# Reworking a Nanobody Interface on a YdhG-like Protein

Target, YdhG-like domain-containing protein from Lishizhenia (possibly one domain of it): MEEISHIYLKQDEPLQSCWLALRTIIRKQDSLITECVKYGSPCFLYRDKILCYLWKDKKSNQPYILFSDGNSLHHPALDFKGRKKMKSMEIDPLQDIPIALVKEVLDEAIKVKNEKLSK

Starting nanobody, numbered straight along the chain: QVQLVESGGGLVQPGGSLRLSCAASGSIFSIFFSGWYRQAPGKQRELVAHISDDGDTIYADSVKGRFTISRDNAKNTVYLQMNSLKPEDTAVYYCNENRIRGGYLSISYAGRGGSWGQGTQVTVSS

Predicted starting complex, target first:
Amino acid sequence: MEEISHIYLKQDEPLQSCWLALRTIIRKQDSLITECVKYGSPCFLYRDKILCYLWKDKKSNQPYILFSDGNSLHHPALDFKGRKKMKSMEIDPLQDIPIALVKEVLDEAIKVKNEKLSK
Amino acid sequence: QVQLVESGGGLVQPGGSLRLSCAASGSIFSIFFSGWYRQAPGKQRELVAHISDDGDTIYADSVKGRFTISRDNAKNTVYLQMNSLKPEDTAVYYCNENRIRGGYLSISYAGRGGSWGQGTQVTVSS
């Protein structure tokens, strides 16, 4: 049963390729990252705690990465966008993906998780 | 600057096998992931198989267990081994490669208004 791959394969382009690229970036960031499906979307866990999701705006199909520790994340690429606890990083699927910037945000998110888990 | 050339297609009987090749040439870049797509007459282009540079793979349900994607980094070539071919596999097959340049990941696919090559025709017929 390939439930995870189905979520990616059913998306229209350019979202499908963008999500597959982001999936690869996130998975490679750290060996302790695992993947599951939550709320019909890709969900990435770090040491069994939710790190981030791949999401899309329903109207525009604009992809974004949604991070769970918004109050502890201060990277300028992240914004609450009116949320109380989660911050998003918007990805333009029609432009090259800023992989270095995405990795910077992931590094910060992982550090925050490690700090919270070590207490 | 990177050029992709698909090859290995042909006419084959049901149950037969073919190996498709996607050779990359041009500027030196870090390849991040690759994919094989296919488009049958009157159908939308669909992803068939995907491989990341760490070897993780995804296959469409219709080809799982029959097709294998692989990469030879020394030759800058991605392969699609197609076994147990069926008439419904008849299509033009296209490859893409996505690469890193200067802190950015370039994605090639039909939906970005990018160009596709001519592809390689696979026909499965008795």
């Amino acid at each position: 049963m390939e439930e995870i791959s189905h979520i990616y394969l059913k998306q229209d382009e350019p979202l499908q390729s963008c999500w597959l690229a982001l999936r690869t970036i996130i998975r490679k960031q750290d060996s302790l990252i695992t993947e599951c499906v939550k709320y019909g979307s890709p969900c990435f866990l770090y040491r069994d705690k939710i790190l981030c999701y791949l999401w899309k705006d329903k109207k525009s199909n604009q992809p974004y990465i949604l991070f769970s520790d918004g109050n502890s994340l201060h990277h300028p690429a992240l914004d609450f966008k009116g949320r109380k606890k989660m911050k998003s990083m918007e990805i333009d699927p029609l432009q090259d993906i800023p992989i270095a910037l995405v990795k910077e945000v992931l590094d910060e998110a992982i550090k925050v998780k490690n700090e919270k888990l070590s207490k | 600057q990177v050029q992709l050339v698909e090859s290995g297609g042909g006419l084959v009987q049901p149950g037969g096998s073919l190996r498709l090749s996607c050779a990359a040439s041009g500027s030196i870049f870090s390849i991040f992931f690759s994919g094989w797509y296919r488009q049958a007459p009157g159908k939308q282009r669909e992803l068939v198989a995907h491989i990341s540079d760490d070897g993780d793979t995804i296959y469409a349900d219709s080809v799982k267990g029959r097709f294998t994607i692989s990469r030879d980094n020394a030759k800058n070539t991605v392969y699609l081994q197609m076994n147990s071919l069926k008439p419904e596999d008849t299509a033009v097959y296209y490859c893409n490669e996505n690469r890193i340049r200067g802190g950015y990941l370039s994605i090639s696919y039909a939906g970005r208004g990018g160009s596709w090559g001519q592809g390689t025709q696979v026909t499965v017929s008795s």

Every structure and every outcome below is computed, not measured, so the stated effects on binding are predictions and may be mistaken.

## 1. F32→L and L105→W

Q: In the starting design, F32 in CDR1 packs on the target's T24, I25, K28 and I99. L105 in CDR3 packs on the target's I99 and shares a backbone-to-backbone hydrogen bond with I97. What do the substitutions F32→L and L105→W do together?

A: The variant is predicted to be neutral, and the working design stays as it was. L32 has no lasting target contact, while W105 keeps the backbone bond and spreads over A21, T24, I25 and I99. Perhaps the large aromatic ring makes up for what the smaller leucine gives away.

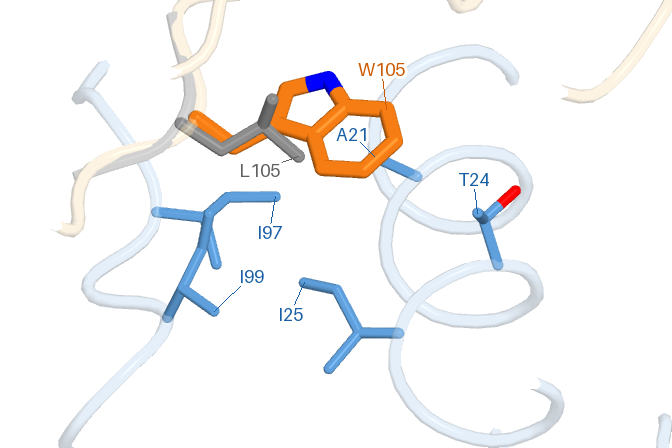
With the old side chain in gray, the new one in orange and the target in blue, this close-up shows L105→W near target residues A21, T24, I25, I97 and I99. Each close-up shows one of several predicted models, with close polar atoms joined by dashes; the text goes by what most predictions agree on, which may be fewer bonds.

## 2. F32→W, I58→Y, Y104→Q and R112→Q

Q: F32 has the contacts just described. I58 in CDR2 packs on the target's S5 and L9. In CDR3, Y104 packs on D96 and P98, and R112 forms a salt bridge with D96. How does changing all four score?

A: This variant is computed to be strongly unfavorable and is dropped. W32 touches only T24 and I25, Y58 only L9, and Q104 only D96, while Q112 touches nothing steadily. A likely contributor is the lost positive charge opposite the acidic D96, though four substitutions came together and none can be singled out.

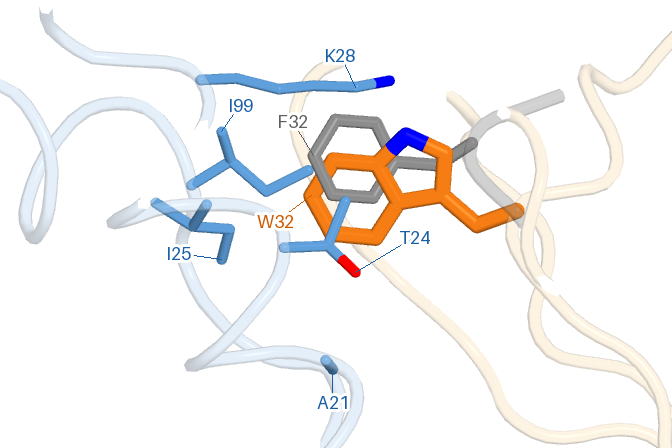
Close-up of F32→W with target residues A21, T24, I25, K28 and I99.

## 3. H50→Y and Y104→H

Q: H50 in CDR2 packs on the target's L20, and Y104 in CDR3 packs on D96 and P98. What follows from H50→Y with Y104→H?

A: The pair is predicted to be neutral, so the working design does not change. Y50 still packs on L20 and adds a hydrogen bond to T24, whereas H104 keeps P98 but loses D96. The gain and the loss may roughly cancel.

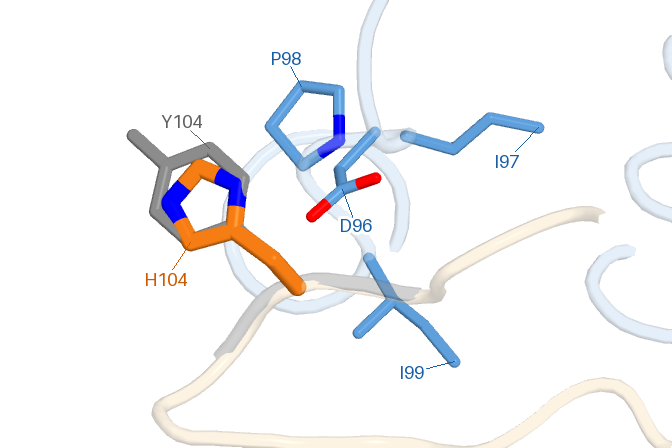
Close-up of Y104→H with target residues D96, I97, P98 and I99.

## 4. S52→K and D53→S

Q: Two CDR2 neighbors change here. S52 only grazes the target's T24, while D53 packs on K28 and forms a salt bridge with it. What is the effect of S52→K and D53→S?

A: The variant is computed to be highly unfavorable, and the working design is kept. The model no longer places the complex with confidence, so there are no new contacts to read. One inference is that an added lysine suits this part of the target poorly, since K28 is already positively charged.

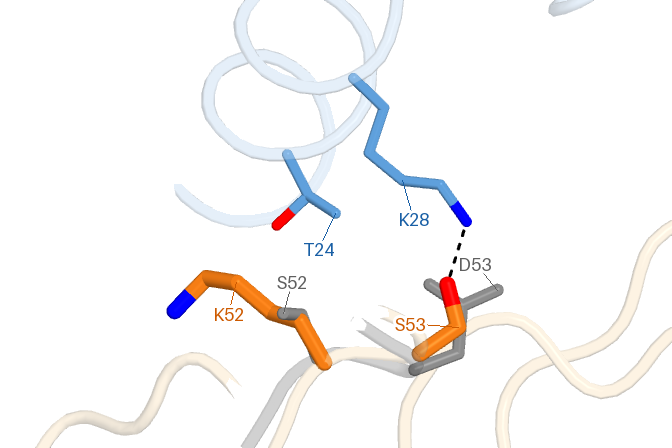
Close-up of D53→S and S52→K with target residues T24 and K28.

## 5. D53→R and I107→F

Q: D53 pairs with the target's K28, as before. I107 in CDR3 packs on S17, A21 and I97. What happens with D53→R and I107→F?

A: The variant is predicted to be deleterious and is not carried forward. R53 hardly meets K28, and F107 trades A21 for C18. Elsewhere, H50 loses L20, D54 loses its salt bridge with R27, and D56 loses the one with R23. Like charges at R53 and K28 probably repel, but the contribution of I107→F is not isolated.

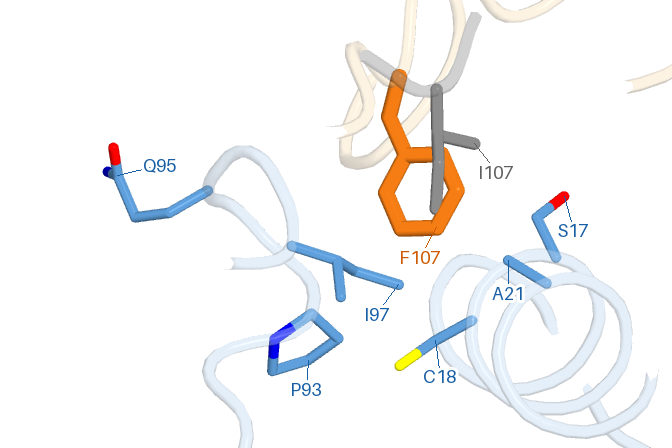
Close-up of I107→F with target residues S17, C18, A21, P93, Q95 and I97.

## 6. I100→V and Y104→R

Q: Both residues are in CDR3. I100 packs on the target's I99, and Y104 on D96 and P98. Does I100→V with Y104→R change the prediction?

A: It is predicted to be neutral, and the working design stands. V100 still packs on I99. R104 keeps both of its neighbors, and its side chain also hydrogen-bonds to the backbone of D96. The small change in outcome fits the small change in contacts: valine is nearly as nonpolar as isoleucine, and arginine's charge is compatible with an acidic neighbor.

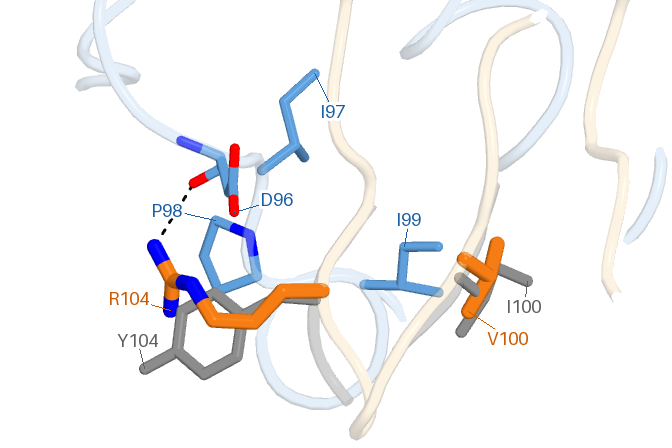
Close-up of Y104→R and I100→V with target residues D96, I97, P98 and I99.

## 7. F33→L and S52→T

Q: F33 in CDR1 packs on the target's A21, and S52 in CDR2 only brushes T24. What do F33→L and S52→T bring?

A: Together they are computed to be favorable, so L33 and T52 enter the working design. L33 packs on both A21 and T24, while T52 still only brushes T24. D54 now pairs with K28 instead of R27, and D56 loses its salt bridge with R23. A smaller nonpolar side chain may fit closer to the helix at A21, but the contacts do not fully explain the gain or separate the two substitutions.

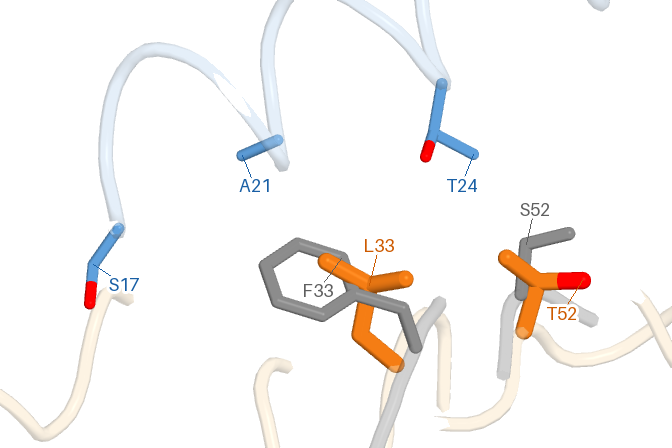
Close-up of F33→L and S52→T with target residues S17, A21 and T24.

## 8. D53→P, I58→V, Y104→H and S106→Y

Q: In the updated working design, D53 forms a salt bridge with the target's K28, I58 packs on S5 and L9, Y104 packs on D96 and P98, and S106 in CDR3 lightly touches D96. How do these four substitutions fare?

A: The variant is predicted to be highly deleterious, and the working design holds. Its binding pose is too uncertain to yield contacts. Replacing D53 with proline removes a negative charge facing K28, which may contribute, but the four effects cannot be separated.

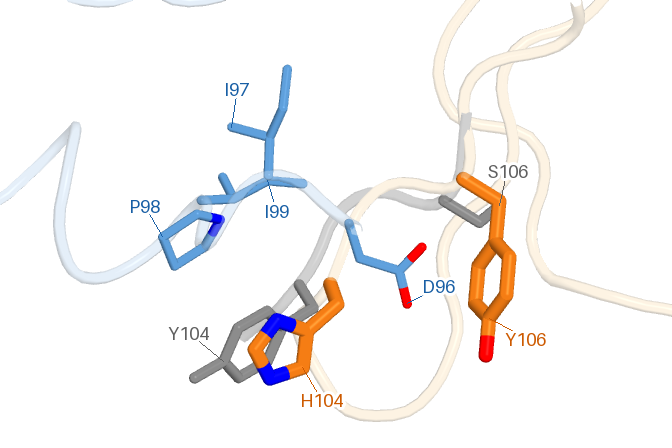
Close-up of Y104→H and S106→Y with target residues D96, I97, P98 and I99.

## 9. D53→V, D54→W, D56→S and L105→P

Q: Three CDR2 acids face basic target residues: D53 and D54 pair with K28, and D56 with R27. In CDR3, L105 packs on I25 and I99 and bonds backbone to backbone with I97. What if all four are replaced?

A: The result is computed to be severely unfavorable, and nothing is carried forward. No trustworthy placement emerges, so the new contacts are unknown. Stripping three negative charges from a surface that meets K28 and R27 is a plausible cause, though L105→P may matter as well.

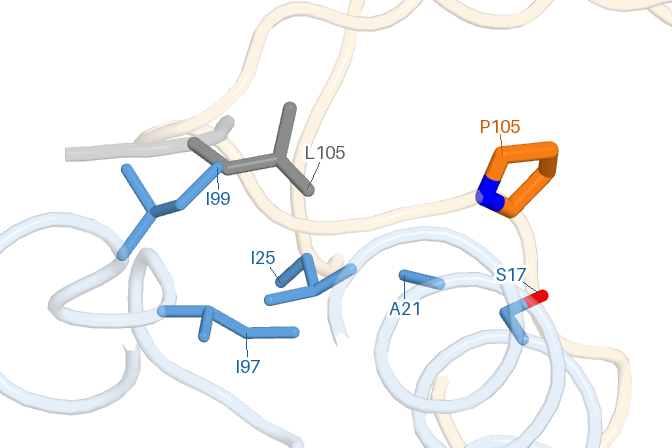
Close-up of L105→P, with the variant laid onto the earlier design's pose, and target residues S17, A21, I25, I97 and I99.

## 10. F32→Y and L105→E

Q: F32 packs on the target's T24, I25, K28 and I99, and L105 on I25 and I99, with its backbone bonded to I97. What is the effect of F32→Y and L105→E?

A: The pair is predicted to be deleterious, leaving the working design in place. Y32 loses only I25, but E105 keeps no side-chain packing, and its backbone now bonds with I99. The whole pose shifts, and G103 loses its backbone bonds with I99 and A100. A charged side chain is probably a poor match for the nonpolar I25 and I99.

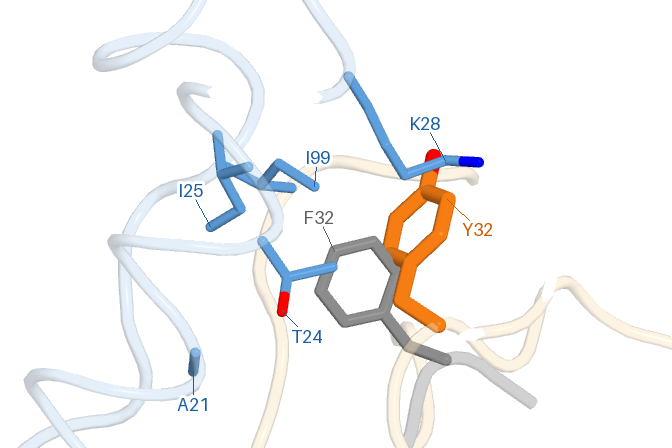
Close-up of F32→Y with target residues A21, T24, I25, K28 and I99.

## 11. F32→L, I58→E, I100→L and Y109→F

Q: F32 keeps its four target neighbors, I58 packs on S5 and L9, and I100 on I99. Y109, in CDR3, packs on E13 and P14. What do these four substitutions do?

A: This variant is computed to be unfavorable and is set aside. L32 packs on T24 and K28, L100 still packs on I99, and F109 barely reaches E13 and S17. E58 gains a salt bridge with R27 but gives up S5 and L9. The pose shifts too, so the cause stays open; perhaps the new charge pair does not repay the lost nonpolar packing.

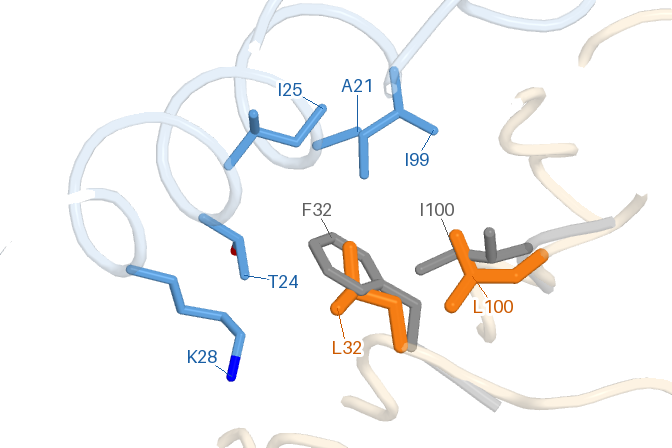
Close-up of F32→L and I100→L with target residues A21, T24, I25, K28 and I99.

## 12. F32→L and G103→L

Q: F32 is again the CDR1 residue packed on T24, I25, K28 and I99. G103 in CDR3 bonds backbone to backbone with the target's I99 and A100. How does F32→L with G103→L turn out?

A: The variant is predicted to be beneficial, and L32 and L103 join the working design. L32 packs on T24 and K28. L103 keeps both backbone bonds and adds packing on A100, while L105 loses I25. The likely reason is that leucine offers A100 a nonpolar side chain where glycine has none, but the two substitutions are not tested apart.

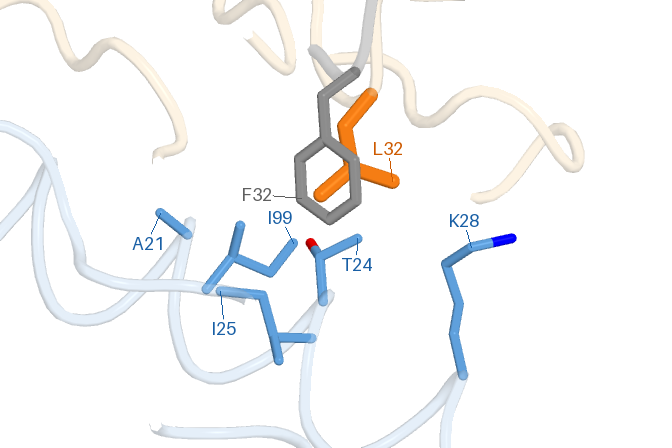
Close-up of F32→L with target residues A21, T24, I25, K28 and I99.

## 13. D54→P and S106→N

Q: D54 in CDR2 now lies only at the edge of contact with the target's K28, and S106 in CDR3 is similarly marginal to D96. What happens with D54→P and S106→N?

A: The pair is computed to be unfavorable, and the working design is unchanged. P54 has no steady contact, while N106 gains a hydrogen bond to D96. The backbone of I107 and the side chain of R112 also engage D96, and I58 loses S5. The added contacts do not explain the poorer result; proline's rigidity in the CDR2 loop is one possible cost.

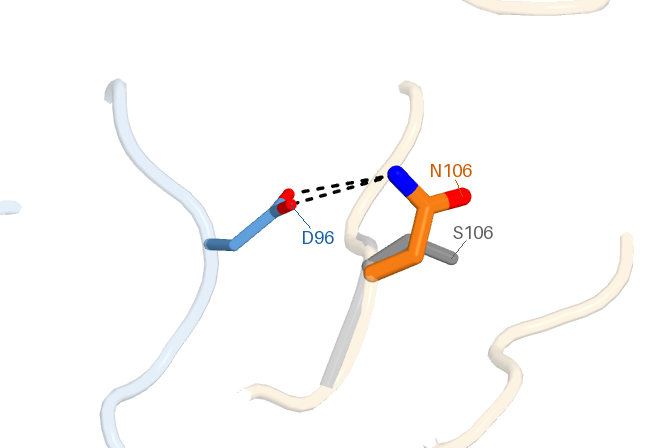
Close-up of S106→N with target residue D96.

## 14. L32→N, L33→H, Y104→K and Y109→K

Q: In CDR1, L32 packs on T24 and K28, and L33 on A21 and T24. In CDR3, Y104 packs on D96 and P98, and Y109 on E13, P14 and L94. What do these more polar replacements do?

A: They are predicted to be strongly deleterious as a group, and none is kept. The model cannot settle on a pose, so the new contacts stay unknown. Losing nonpolar and aromatic surface at four contact positions is the probable cause, with no single substitution to blame.

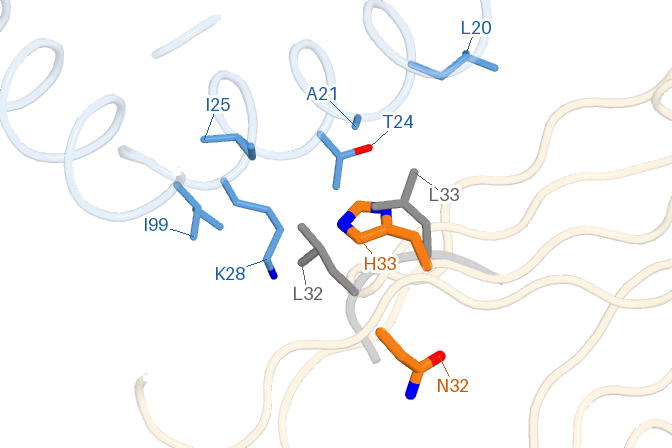
Close-up of L33→H and L32→N, with the variant laid onto the earlier design's pose, and target residues L20, A21, T24, I25, K28 and I99.

## 15. L103→F, Y104→L, S106→P and G113→P

Q: All four positions are in CDR3. L103 packs on A100 and bonds through its backbone with I99 and A100, Y104 packs on D96 and P98, S106 grazes D96, and G113 has no steady contact. How does the combination score?

A: It is computed to be extremely unfavorable, so the working design remains. Again the modelled complex is too uncertain to show contacts. Two new prolines may stiffen the loop out of its binding shape, though the other two substitutions could also contribute.

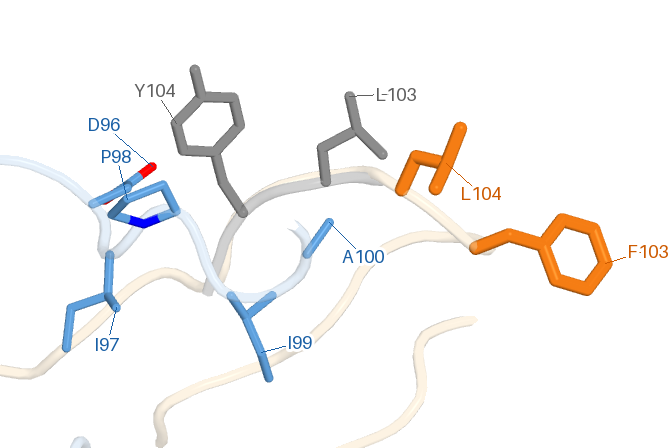
Close-up of L103→F and Y104→L, with the variant laid onto the earlier design's pose, and target residues D96, I97, P98, I99 and A100.

## 16. I31→V, D53→S, S108→A and A110→G

Q: I31 in CDR1 and A110 in CDR3 have no steady target contact. D53 forms a salt bridge with K28, and the backbone of S108 in CDR3 hydrogen-bonds to S17. What do the four substitutions do?

A: The variant is predicted to be beneficial, and all four enter the working design. V31 still touches nothing steadily, S53 hydrogen-bonds to K28, A108 only skims S17, and G110 comes lightly near P93, L94, Q95 and D96. A small polar serine can apparently stand in for the acid at K28, but the contacts do not show which substitution brings the gain.

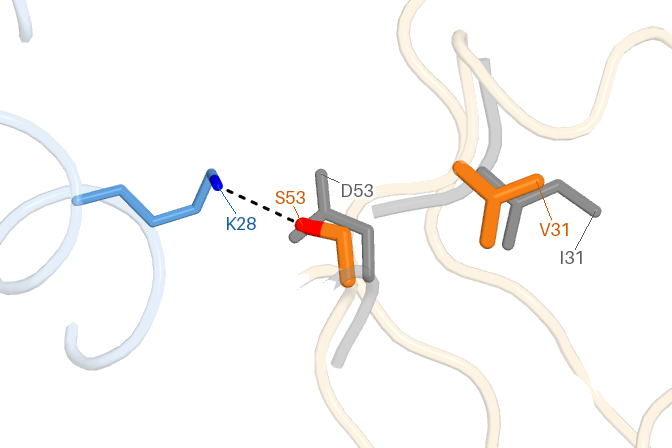
Close-up of D53→S and I31→V with target residue K28.

## The best design

The last working design is the best overall, and it is predicted to be far better than the start. It carries I31→V, F32→L, F33→L, S52→T, D53→S, G103→L, S108→A and A110→G.

Final nanobody: QVQLVESGGGLVQPGGSLRLSCAASGSIFSVLLSGWYRQAPGKQRELVAHITSDGDTIYADSVKGRFTISRDNAKNTVYLQMNSLKPEDTAVYYCNENRIRGLYLSIAYGGRGGSWGQGTQVTVSS

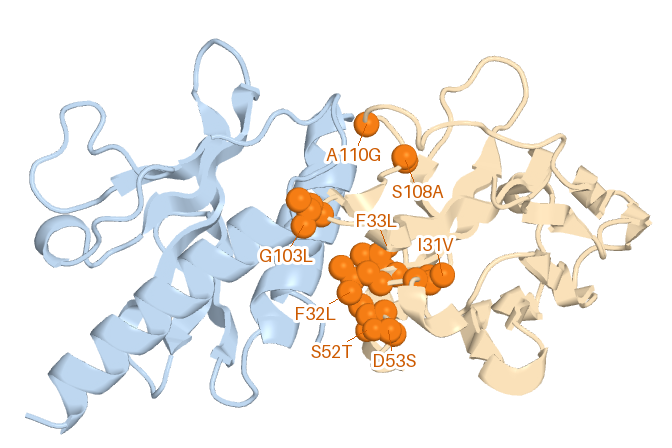
The whole final complex, with the target in pale blue, the binder in pale orange and the side chains that differ from the start as orange spheres.

## What this target wants from a binder

The predictions favor a nonpolar CDR3 centered on the target's I97, I99 and A100. Position 100 does well with isoleucine, and valine looks tolerable. Position 103 gains with leucine, though only in company with F32→L. Position 105 accepts leucine or tryptophan, while glutamate and proline appear only in unfavorable variants. I107 is best left alone on present evidence.

In CDR1, leucine at 32 and 33 appears in the favorable variants, facing T24 and its neighbors. Leucine at 32 also occurs in a neutral and an unfavorable variant, so its value depends on context or partners.

CDR2 meets a basic patch, R27 and K28, and the predictions favor keeping D54 and D56 there. Position 53 needs more care: serine fails beside S52→K yet succeeds later beside T52. That casts more suspicion on the lysine at 52, although the backgrounds differ. Arginine, proline and valine at 53 occur only in unfavorable variants. I58 should stay nonpolar and close to L9; even valine there appears only in a failed group.

At the D96 and P98 edge, Y104 is a sound choice, and arginine is tolerated. Histidine is neutral in one variant and part of a failure in another. Y109, beside E13 and P14, has no successful replacement.

Above all, the predictions advise against new prolines in the binding loops, positive charge near K28, and polar groups in place of the nonpolar contacts. Most of these substitutions were tested in groups, so each lesson is a lead to test singly.